The target is a ricin B lectin domain-containing protein from Aspergillus.

Target sequence: MKSTLAITTTLLATLASQAAASFRIGYQGGKGDFQTIVFLNLYGDPDLELWEYETPEDSDGKVLIRNEQRGTYILCGASWGECYAAEQGTLFHQPTQLAEIGGRTYYQILADGSDVDSPDDQTFALQGGNTLTLASADPNNSQQFLSIEEVDE

Starting minibinder sequence: SRFGLDPRAKFRLIVVRRLADGRYRVRPEGRDADGRPVHYEFVVDSLDEALEIMREASRNGKPSYIPIGLTEREKERYRRVVDELKRQ

Computed backbone of the complex, before any changes:
Amino acid sequence: MKSTLAITTTLLATLASQAAASFRIGYQGGKGDFQTIVFLNLYGDPDLELWEYETPEDSDGKVLIRNEQRGTYILCGASWGECYAAEQGTLFHQPTQLAEIGGRTYYQILADGSDVDSPDDQTFALQGGNTLTLASADPNNSQQFLSIEEVDE
Amino acid sequence: SRFGLDPRAKFRLIVVRRLADGRYRVRPEGRDADGRPVHYEFVVDSLDEALEIMREASRNGKPSYIPIGLTEREKERYRRVVDELKRQ
Repeated sequence: MKSTLAITTTLLATLASQAAASFRIGYQGGKGDFQTIVFLNLYGDPDLELWEYETPEDSDGKVLIRNEQRGTYILCGASWGECYAAEQGTLFHQPTQLAEIGGRTYYQILADGSDVDSPDDQTFALQGGNTLTLASADPNNSQQFLSIEEVDE
Repeated sequence: SRFGLDPRAKFRLIVVRRLADGRYRVRPEGRDADGRPVHYEFVVDSLDEALEIMREASRNGKPSYIPIGLTEREKERYRRVVDELKRQ
């Protein structure tokens, strides 16, 4: 019974059976190396790589990014830019496509400016690396090229 | 305040990190009374001092609490304080 469900899910609160698919967030394992992807994990437990979007009321379509198993969110500090898993989350814009490289689609994920307080209209993007951070948005920075890879179940 | 925190600031995030040398770094950040960003960094010698900063930074709101690198016994003490602060 799947043929018309997509039309009706926009009318009411998301039901568990029609929740957004879980996904992994991938970034380069080495700078400039788009063949090697590391999947985001904020917990030190290798099985906690599954995330999902949550759209708060009155967020103008912006999203929180919540861990499927832990229920905590990606939260990034405004002053030092480091990101953590927390009970409150940073609000992000919907991902936008940056590139297709080697058959993989890469996106930029921008933080909502009201959550990170940019003093000069600075826009910040999620950036992979040794730690997950927010950094000045730069569509040429390969560490801001993120894959979003849905999990089939 | 004993640590010089703006008494009117509303902190959103408090990170407590145990450093390699055994001291504790506490980083509260939030907004002042005018809505402008404000942040502090303290390095203290004991968990008790770090927890007291956390209590002071929690007076005007309900920040997210992030502990990094605490031992298991320190996590228990930290958690009890966090639970107390959330009940206020």

All structures and binding effects here are computed predictions that only experiments could confirm.

Problem: Give a verdict on S58A in the starting binder: is predicted binding tighter, looser or the same?

Solution: Tighter. Neither Ser58 nor Ala58, in the binder's first helix, keeps steady contact with the target, although binder Pro37 gains contact with target Ser118. Alanine favors helices, so the benefit may be indirect. S58A is carried forward.

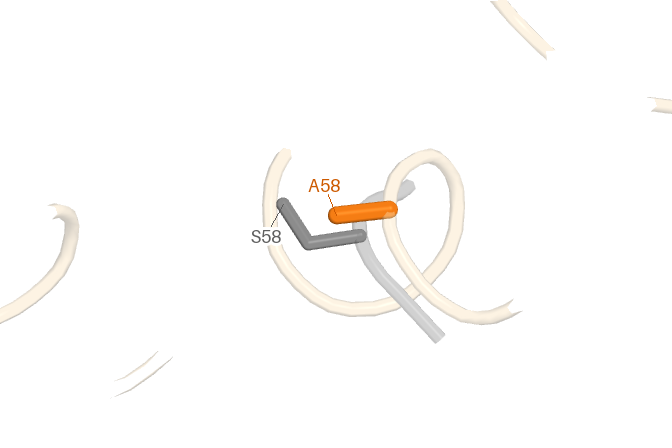
S58A, with the old side chain gray and the new one orange; target residues, blue in close-ups, are too distant to appear. Dashes in these pictures mark polar contacts in a single prediction; the text follows the consensus of the predictions, so the two can differ.

Problem: Determine whether predicted binding rises when the best design so far receives E29Q.

Solution: No, it falls steeply. Glu29, in the binder's second strand, lies against target Gly77 and Ser79 and hydrogen-bonds to the backbone of Ala78 and Ser79. In this design Gln29 only touches target Trp80. Losing the hold on that loop probably outweighs the new contacts of binder Leu13 with target Tyr84 and binder Lys62 with target Gln88.

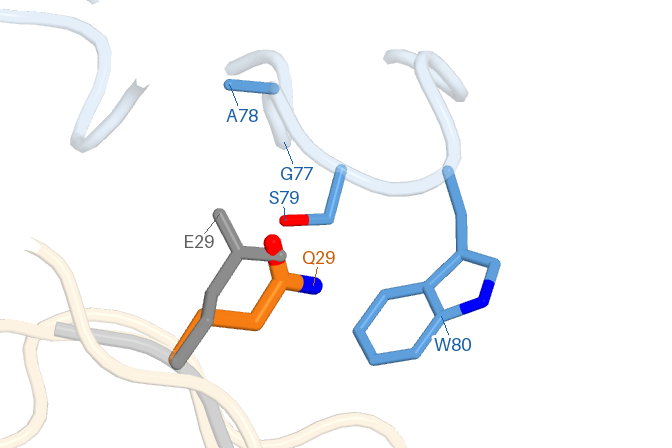
E29Q beside target Gly77, Ala78, Ser79 and Trp80.

Problem: Compared with the best design so far, does R17F+Y40L+S64D+I66L improve predicted binding?

Solution: No, it declines sharply, and no reliable binding arrangement emerges. Beforehand, binder Arg17 forms a salt bridge with target Glu82, binder Ile66 rests on target Tyr84 and Ala86, and binder Tyr40 and Ser64 only graze the target. Phenylalanine cannot keep the bridge, and aspartate adds negative charge near an acidic target, but these effects cannot be separated.

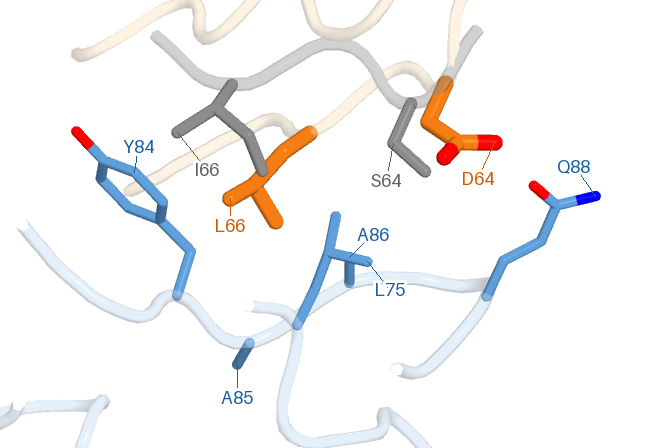
I66L and S64D near target Leu75, Tyr84, Ala86 and Gln88.

Problem: Would swapping the best design so far for the R27S variant improve predicted binding?

Solution: No, it is a large setback. Arg27, in the binder's second strand, lies against target Trp80. Ser27 instead hydrogen-bonds to target Gln88, with the binder docked differently. Serine is probably a poor substitute for a long, positive side chain beside an aromatic ring.

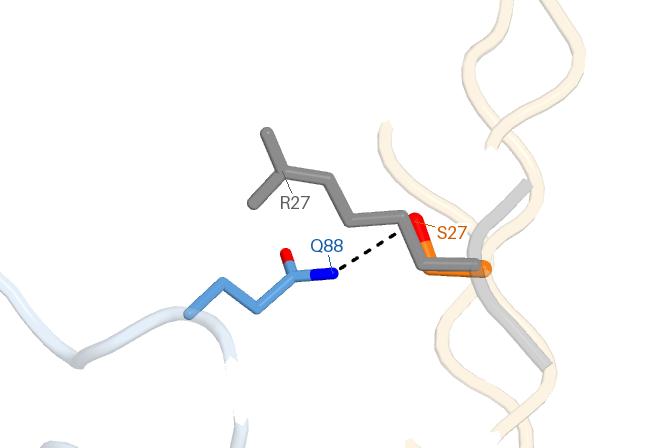
R27S with target Gln88, the old binder laid onto the new pose.

Problem: Give a verdict on R27I: tighter, looser or the same predicted binding?

Solution: Much looser. Binder Ile27 touches target Trp80 as arginine does, but the binder shifts, its His39 loses Trp80, and its Pro37 loses target Ser118. Nonpolar contact alone seems insufficient, suggesting that arginine's reach or charge matters.

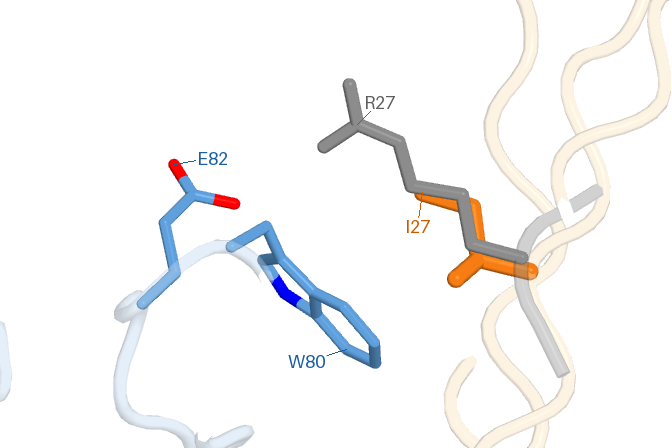
R27I beside target Trp80 and Glu82.

Problem: Determine whether computed binding rises after R17K+E29Q+I66A+P67A.

Solution: No, it drops a long way, leaving the binder's placement uncertain. The mutations alter the binder residues that meet target Glu82 (Arg17), the Gly77 to Ser79 stretch (Glu29), and Tyr84 and Ala86 (Ile66). Binder Pro67 has no steady contact. Alanine at 66 would cover less of the tyrosine ring, though no single mutation can be blamed.

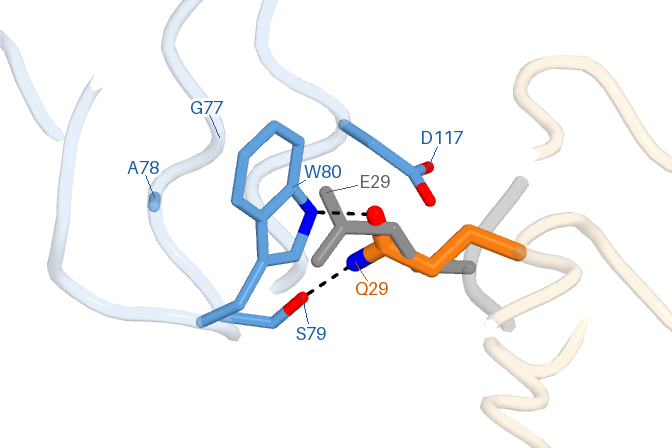
E29Q with target Gly77 to Trp80 and Asp117.

Problem: Is the R12Y+R27Y+E29L+R31Y version predicted to bind better than the best design so far?

Solution: No, predicted binding declines greatly, with no dependable complex. Before mutation, binder Arg12 forms a salt bridge with target Asp115, while binder Arg27 and Arg31 touch target Trp80 and Asp117, respectively. Tyrosines remove positive charge facing an acidic surface, and leucine cannot reproduce binder Glu29's hydrogen bonds. Both changes plausibly contribute.

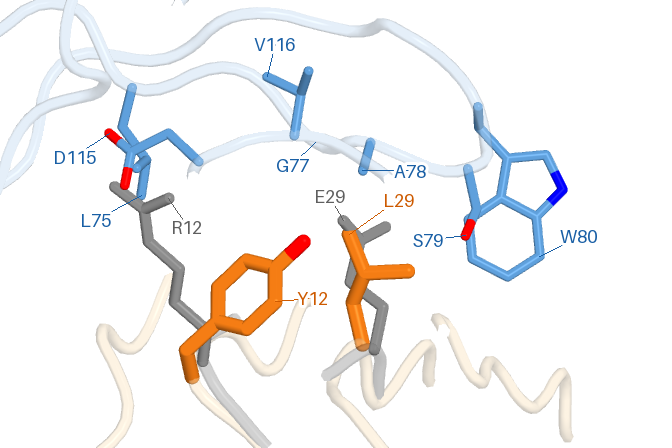
E29L and R12Y, laid onto the earlier pose, near target Gly77 to Trp80 and Asp115.

Problem: Would adopting R12F+R27Y+R31K+I66F improve modelled binding?

Solution: No, it is a major setback, and the binder cannot be placed reliably. Binder Phe12 cannot keep arginine's salt bridge to target Asp115, and binder Phe66 may crowd target Tyr84 and Ala86, where isoleucine fits. The arginines meeting target Trp80 and Asp117 also change, so the cause remains unresolved.

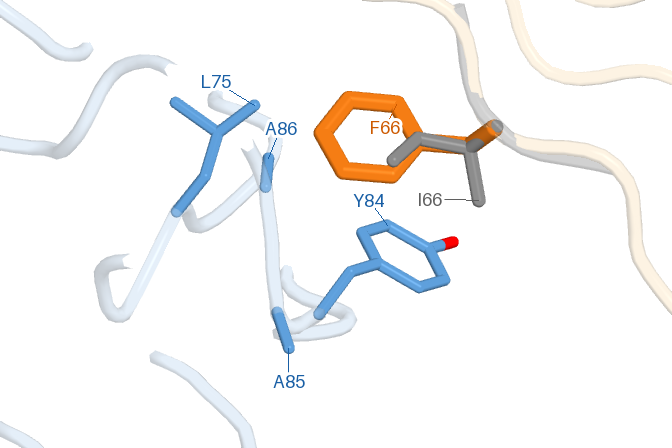
I66F, laid onto the earlier pose, near target Leu75, Tyr84, Ala85 and Ala86.

Problem: Give a verdict on R31T: is binding expected to be tighter, looser or the same?

Solution: Looser. Arg31, in a binder loop, rests against target Asp117, whereas the shorter Thr31 makes no lasting contact. Binder Arg12 also loses its salt bridge to target Asp115, and binder Pro37 its contact with target Ser118. Arg31 may therefore steady this whole patch.

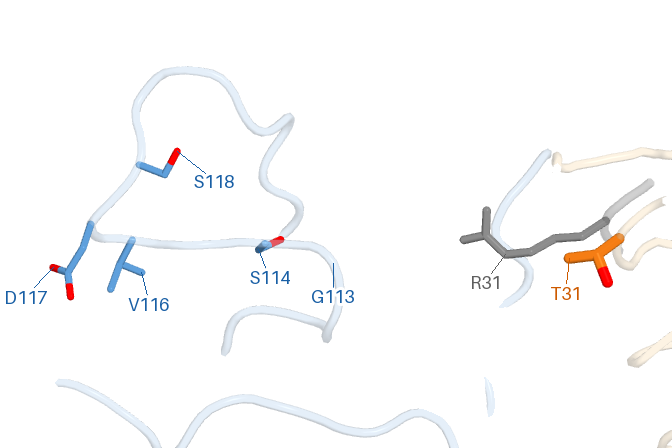
R31T near target Gly113, Ser114, Asp117 and Ser118.

Problem: Determine whether predicted binding rises after P28L+E29Q+D83E+K86R.

Solution: Yes, it rises. Binder Gln29 keeps glutamate's contacts, including the hydrogen bonds to the backbone of target Ala78 and Ser79, and adds a hydrogen bond to Ser79 and contact with Trp80. Neighboring binder Leu28 brushes Trp80, where proline has no steady contact. In the binder's second helix, position 83 still lacks steady contact, and Arg86 loses lysine's salt bridge to target Glu87. Binder Arg31 gains a hydrogen bond to the backbone of target Gly113, while binder Pro37 loses target Ser118.

E29Q alone is strongly unfavorable, so context matters. Perhaps removing proline from the strand lets glutamine sit better, but no design isolates this. All four mutations join S58A in the best design so far.

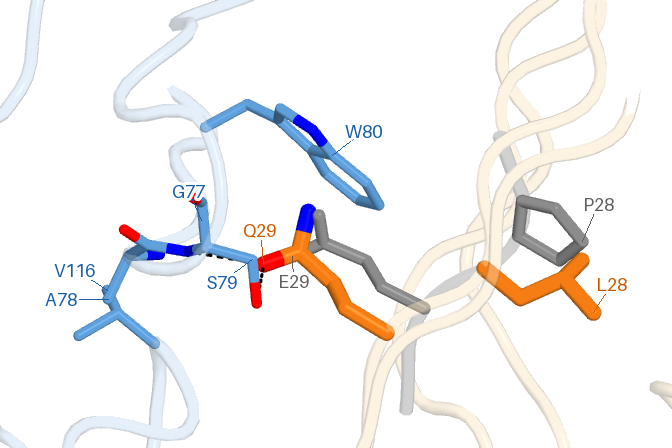
E29Q and P28L beside target Gly77 to Trp80 and Val116.

Problem: Compared with the best design so far, does Q29A+H39A+S64A+I66N improve predicted binding?

Solution: No, it declines severely, and no trustworthy docking results. The alanines remove binder Gln29's hydrogen bonds to the target loop, binder His39's contact with target Ser79 and Trp80, and binder Ser64's hydrogen bond to target Gln88. Polar asparagine replaces the isoleucine against target Tyr84. The combined losses probably explain the decline.

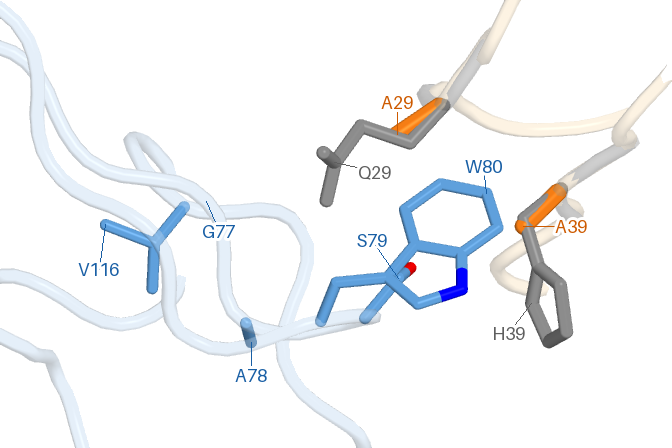
Q29A and H39A, laid onto the earlier pose, near target Gly77 to Trp80.

Problem: Would switching to R17K+R27Q+I68P+G69N improve computed binding?

Solution: No, it is a large step back, with no clear bound position. In the best design so far, binder Arg27 both touches target Trp80 and forms a salt bridge with Glu82, which neutral glutamine cannot do. Proline may distort the binder's fourth strand where Ile68 meets target Tyr84. Binder Arg17 and Gly69 have little or no contact, but their mutations could contribute too.

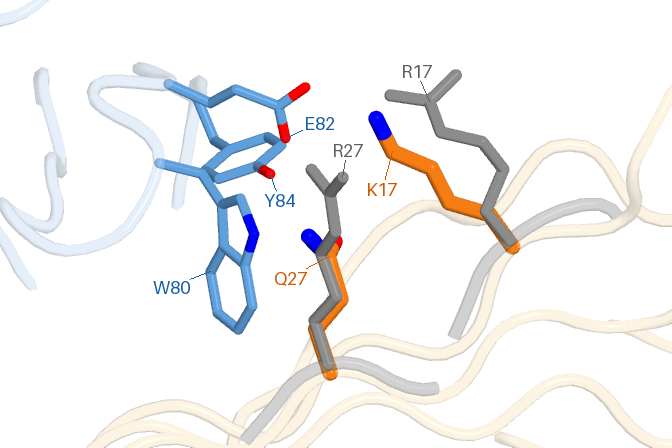
R27Q and R17K, laid onto the earlier pose, near target Trp80, Glu82 and Tyr84.

Problem: Give a verdict on V15E: tighter, looser or the same modelled binding?

Solution: Far looser. Val15, in the binder's first strand, sits against target Tyr84, and with Glu15 no convincing complex forms. Glutamate probably suffers from bringing charge into a nonpolar contact, close to the like charge of target Glu82.

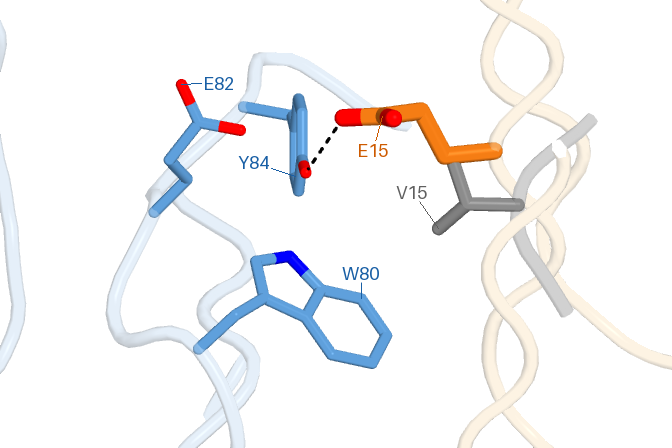
V15E beside target Trp80, Glu82 and Tyr84.

Problem: Determine whether binding is expected to rise after L13E+R17A+R27Y+E41D.

Solution: No, it is expected to fall heavily, and the docking is uncertain. Binder Leu13 skims target Leu75 to Gly77 and Tyr84, an uncharged patch unlikely to welcome glutamate. Replacing binder Arg17 and Arg27 removes positive charge near target Glu82, while binder Glu41 has only a glancing contact with target Trp80 to lose. Each mutation's share is unknown.

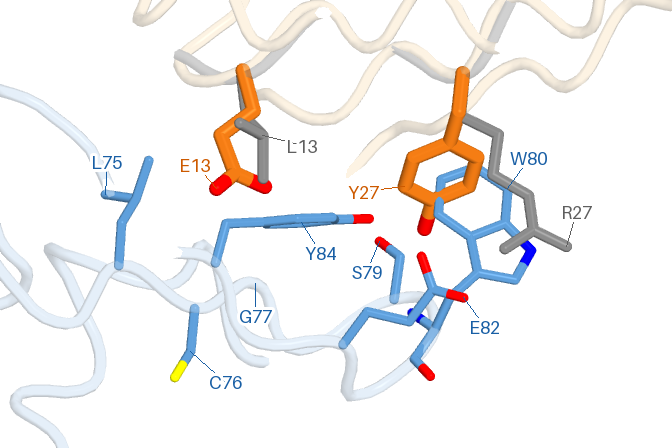
L13E and R27Y, laid onto the earlier pose, near target Leu75, Trp80, Glu82 and Tyr84.

Problem: Does R12E+L13I+I66L+I68L have better predicted binding than the best design so far?

Solution: No, it is far weaker, without a credible bound structure. Binder Arg12 pairs with the charge of target Asp115 and hydrogen-bonds to its backbone, whereas glutamate would likely be repelled. The other mutations stay nonpolar but reshape the binder's surface around target Tyr84, so charge reversal may not be the whole explanation.

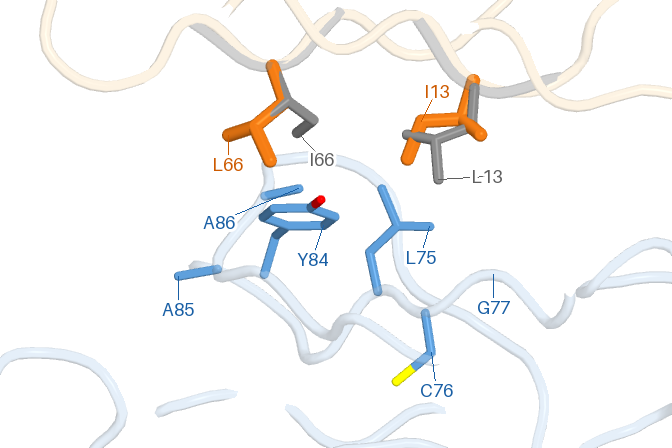
L13I and I66L, laid onto the earlier pose, near target Leu75, Tyr84 and Ala86.

Problem: Would replacing the best design so far with the R31E variant improve predicted binding?

Solution: No, it is a severe setback. Binder Arg31 forms a salt bridge with target Asp117 and hydrogen-bonds to the backbone of Gly113 and Ser118. With Glu31, the binder has no reliable placement. Together with R31T, this suggests that losing arginine is costly and that facing this acidic loop with negative charge adds repulsion.

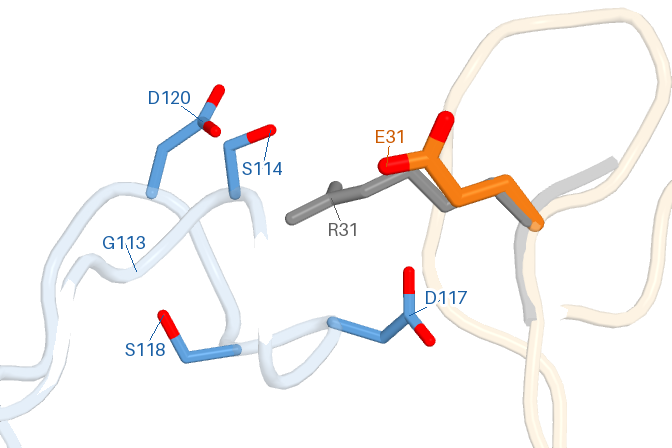
R31E, laid onto the earlier pose, near target Gly113, Asp117, Ser118 and Asp120.

The best design overall is S58A+P28L+E29Q+D83E+K86R, predicted to bind far better than the starting binder, with a confidently modelled interface.

Final sequence: SRFGLDPRAKFRLIVVRRLADGRYRVRLQGRDADGRPVHYEFVVDSLDEALEIMREAARNGKPSYIPIGLTEREKERYRRVVEELRRQ

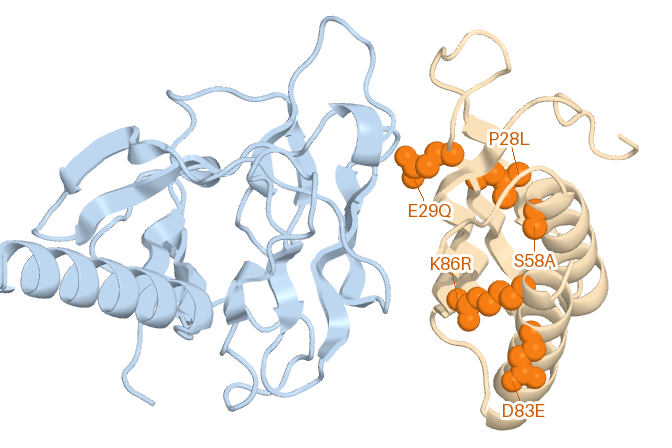
The final complex, with the target pale blue, the binder pale orange and the side chains that differ from the start as orange spheres.

The predictions favor a binder that meets this target's acidic residues with arginines: binder Arg12 at target Asp115, Arg31 at target Asp117, and Arg27 at target Glu82 and Trp80. Around target Tyr84 they favor branched nonpolar side chains, namely binder Val15, Ile66 and Ile68, although only Val15 is tested alone.

The target's Gly77 to Trp80 stretch suits a side chain at binder position 29 that hydrogen-bonds to its backbone: glutamate, or glutamine when accompanied by P28L+D83E+K86R. Binder His39, Pro37 and Ser64 add contacts with target Trp80, Asp117 and Gln88, respectively, and alanine is favored at binder position 58, away from the interface.

The predictions argue against replacing Arg27 or Arg31 with shorter neutral residues, putting acidic side chains at binder position 15 or 31, and changing several central contact residues at once.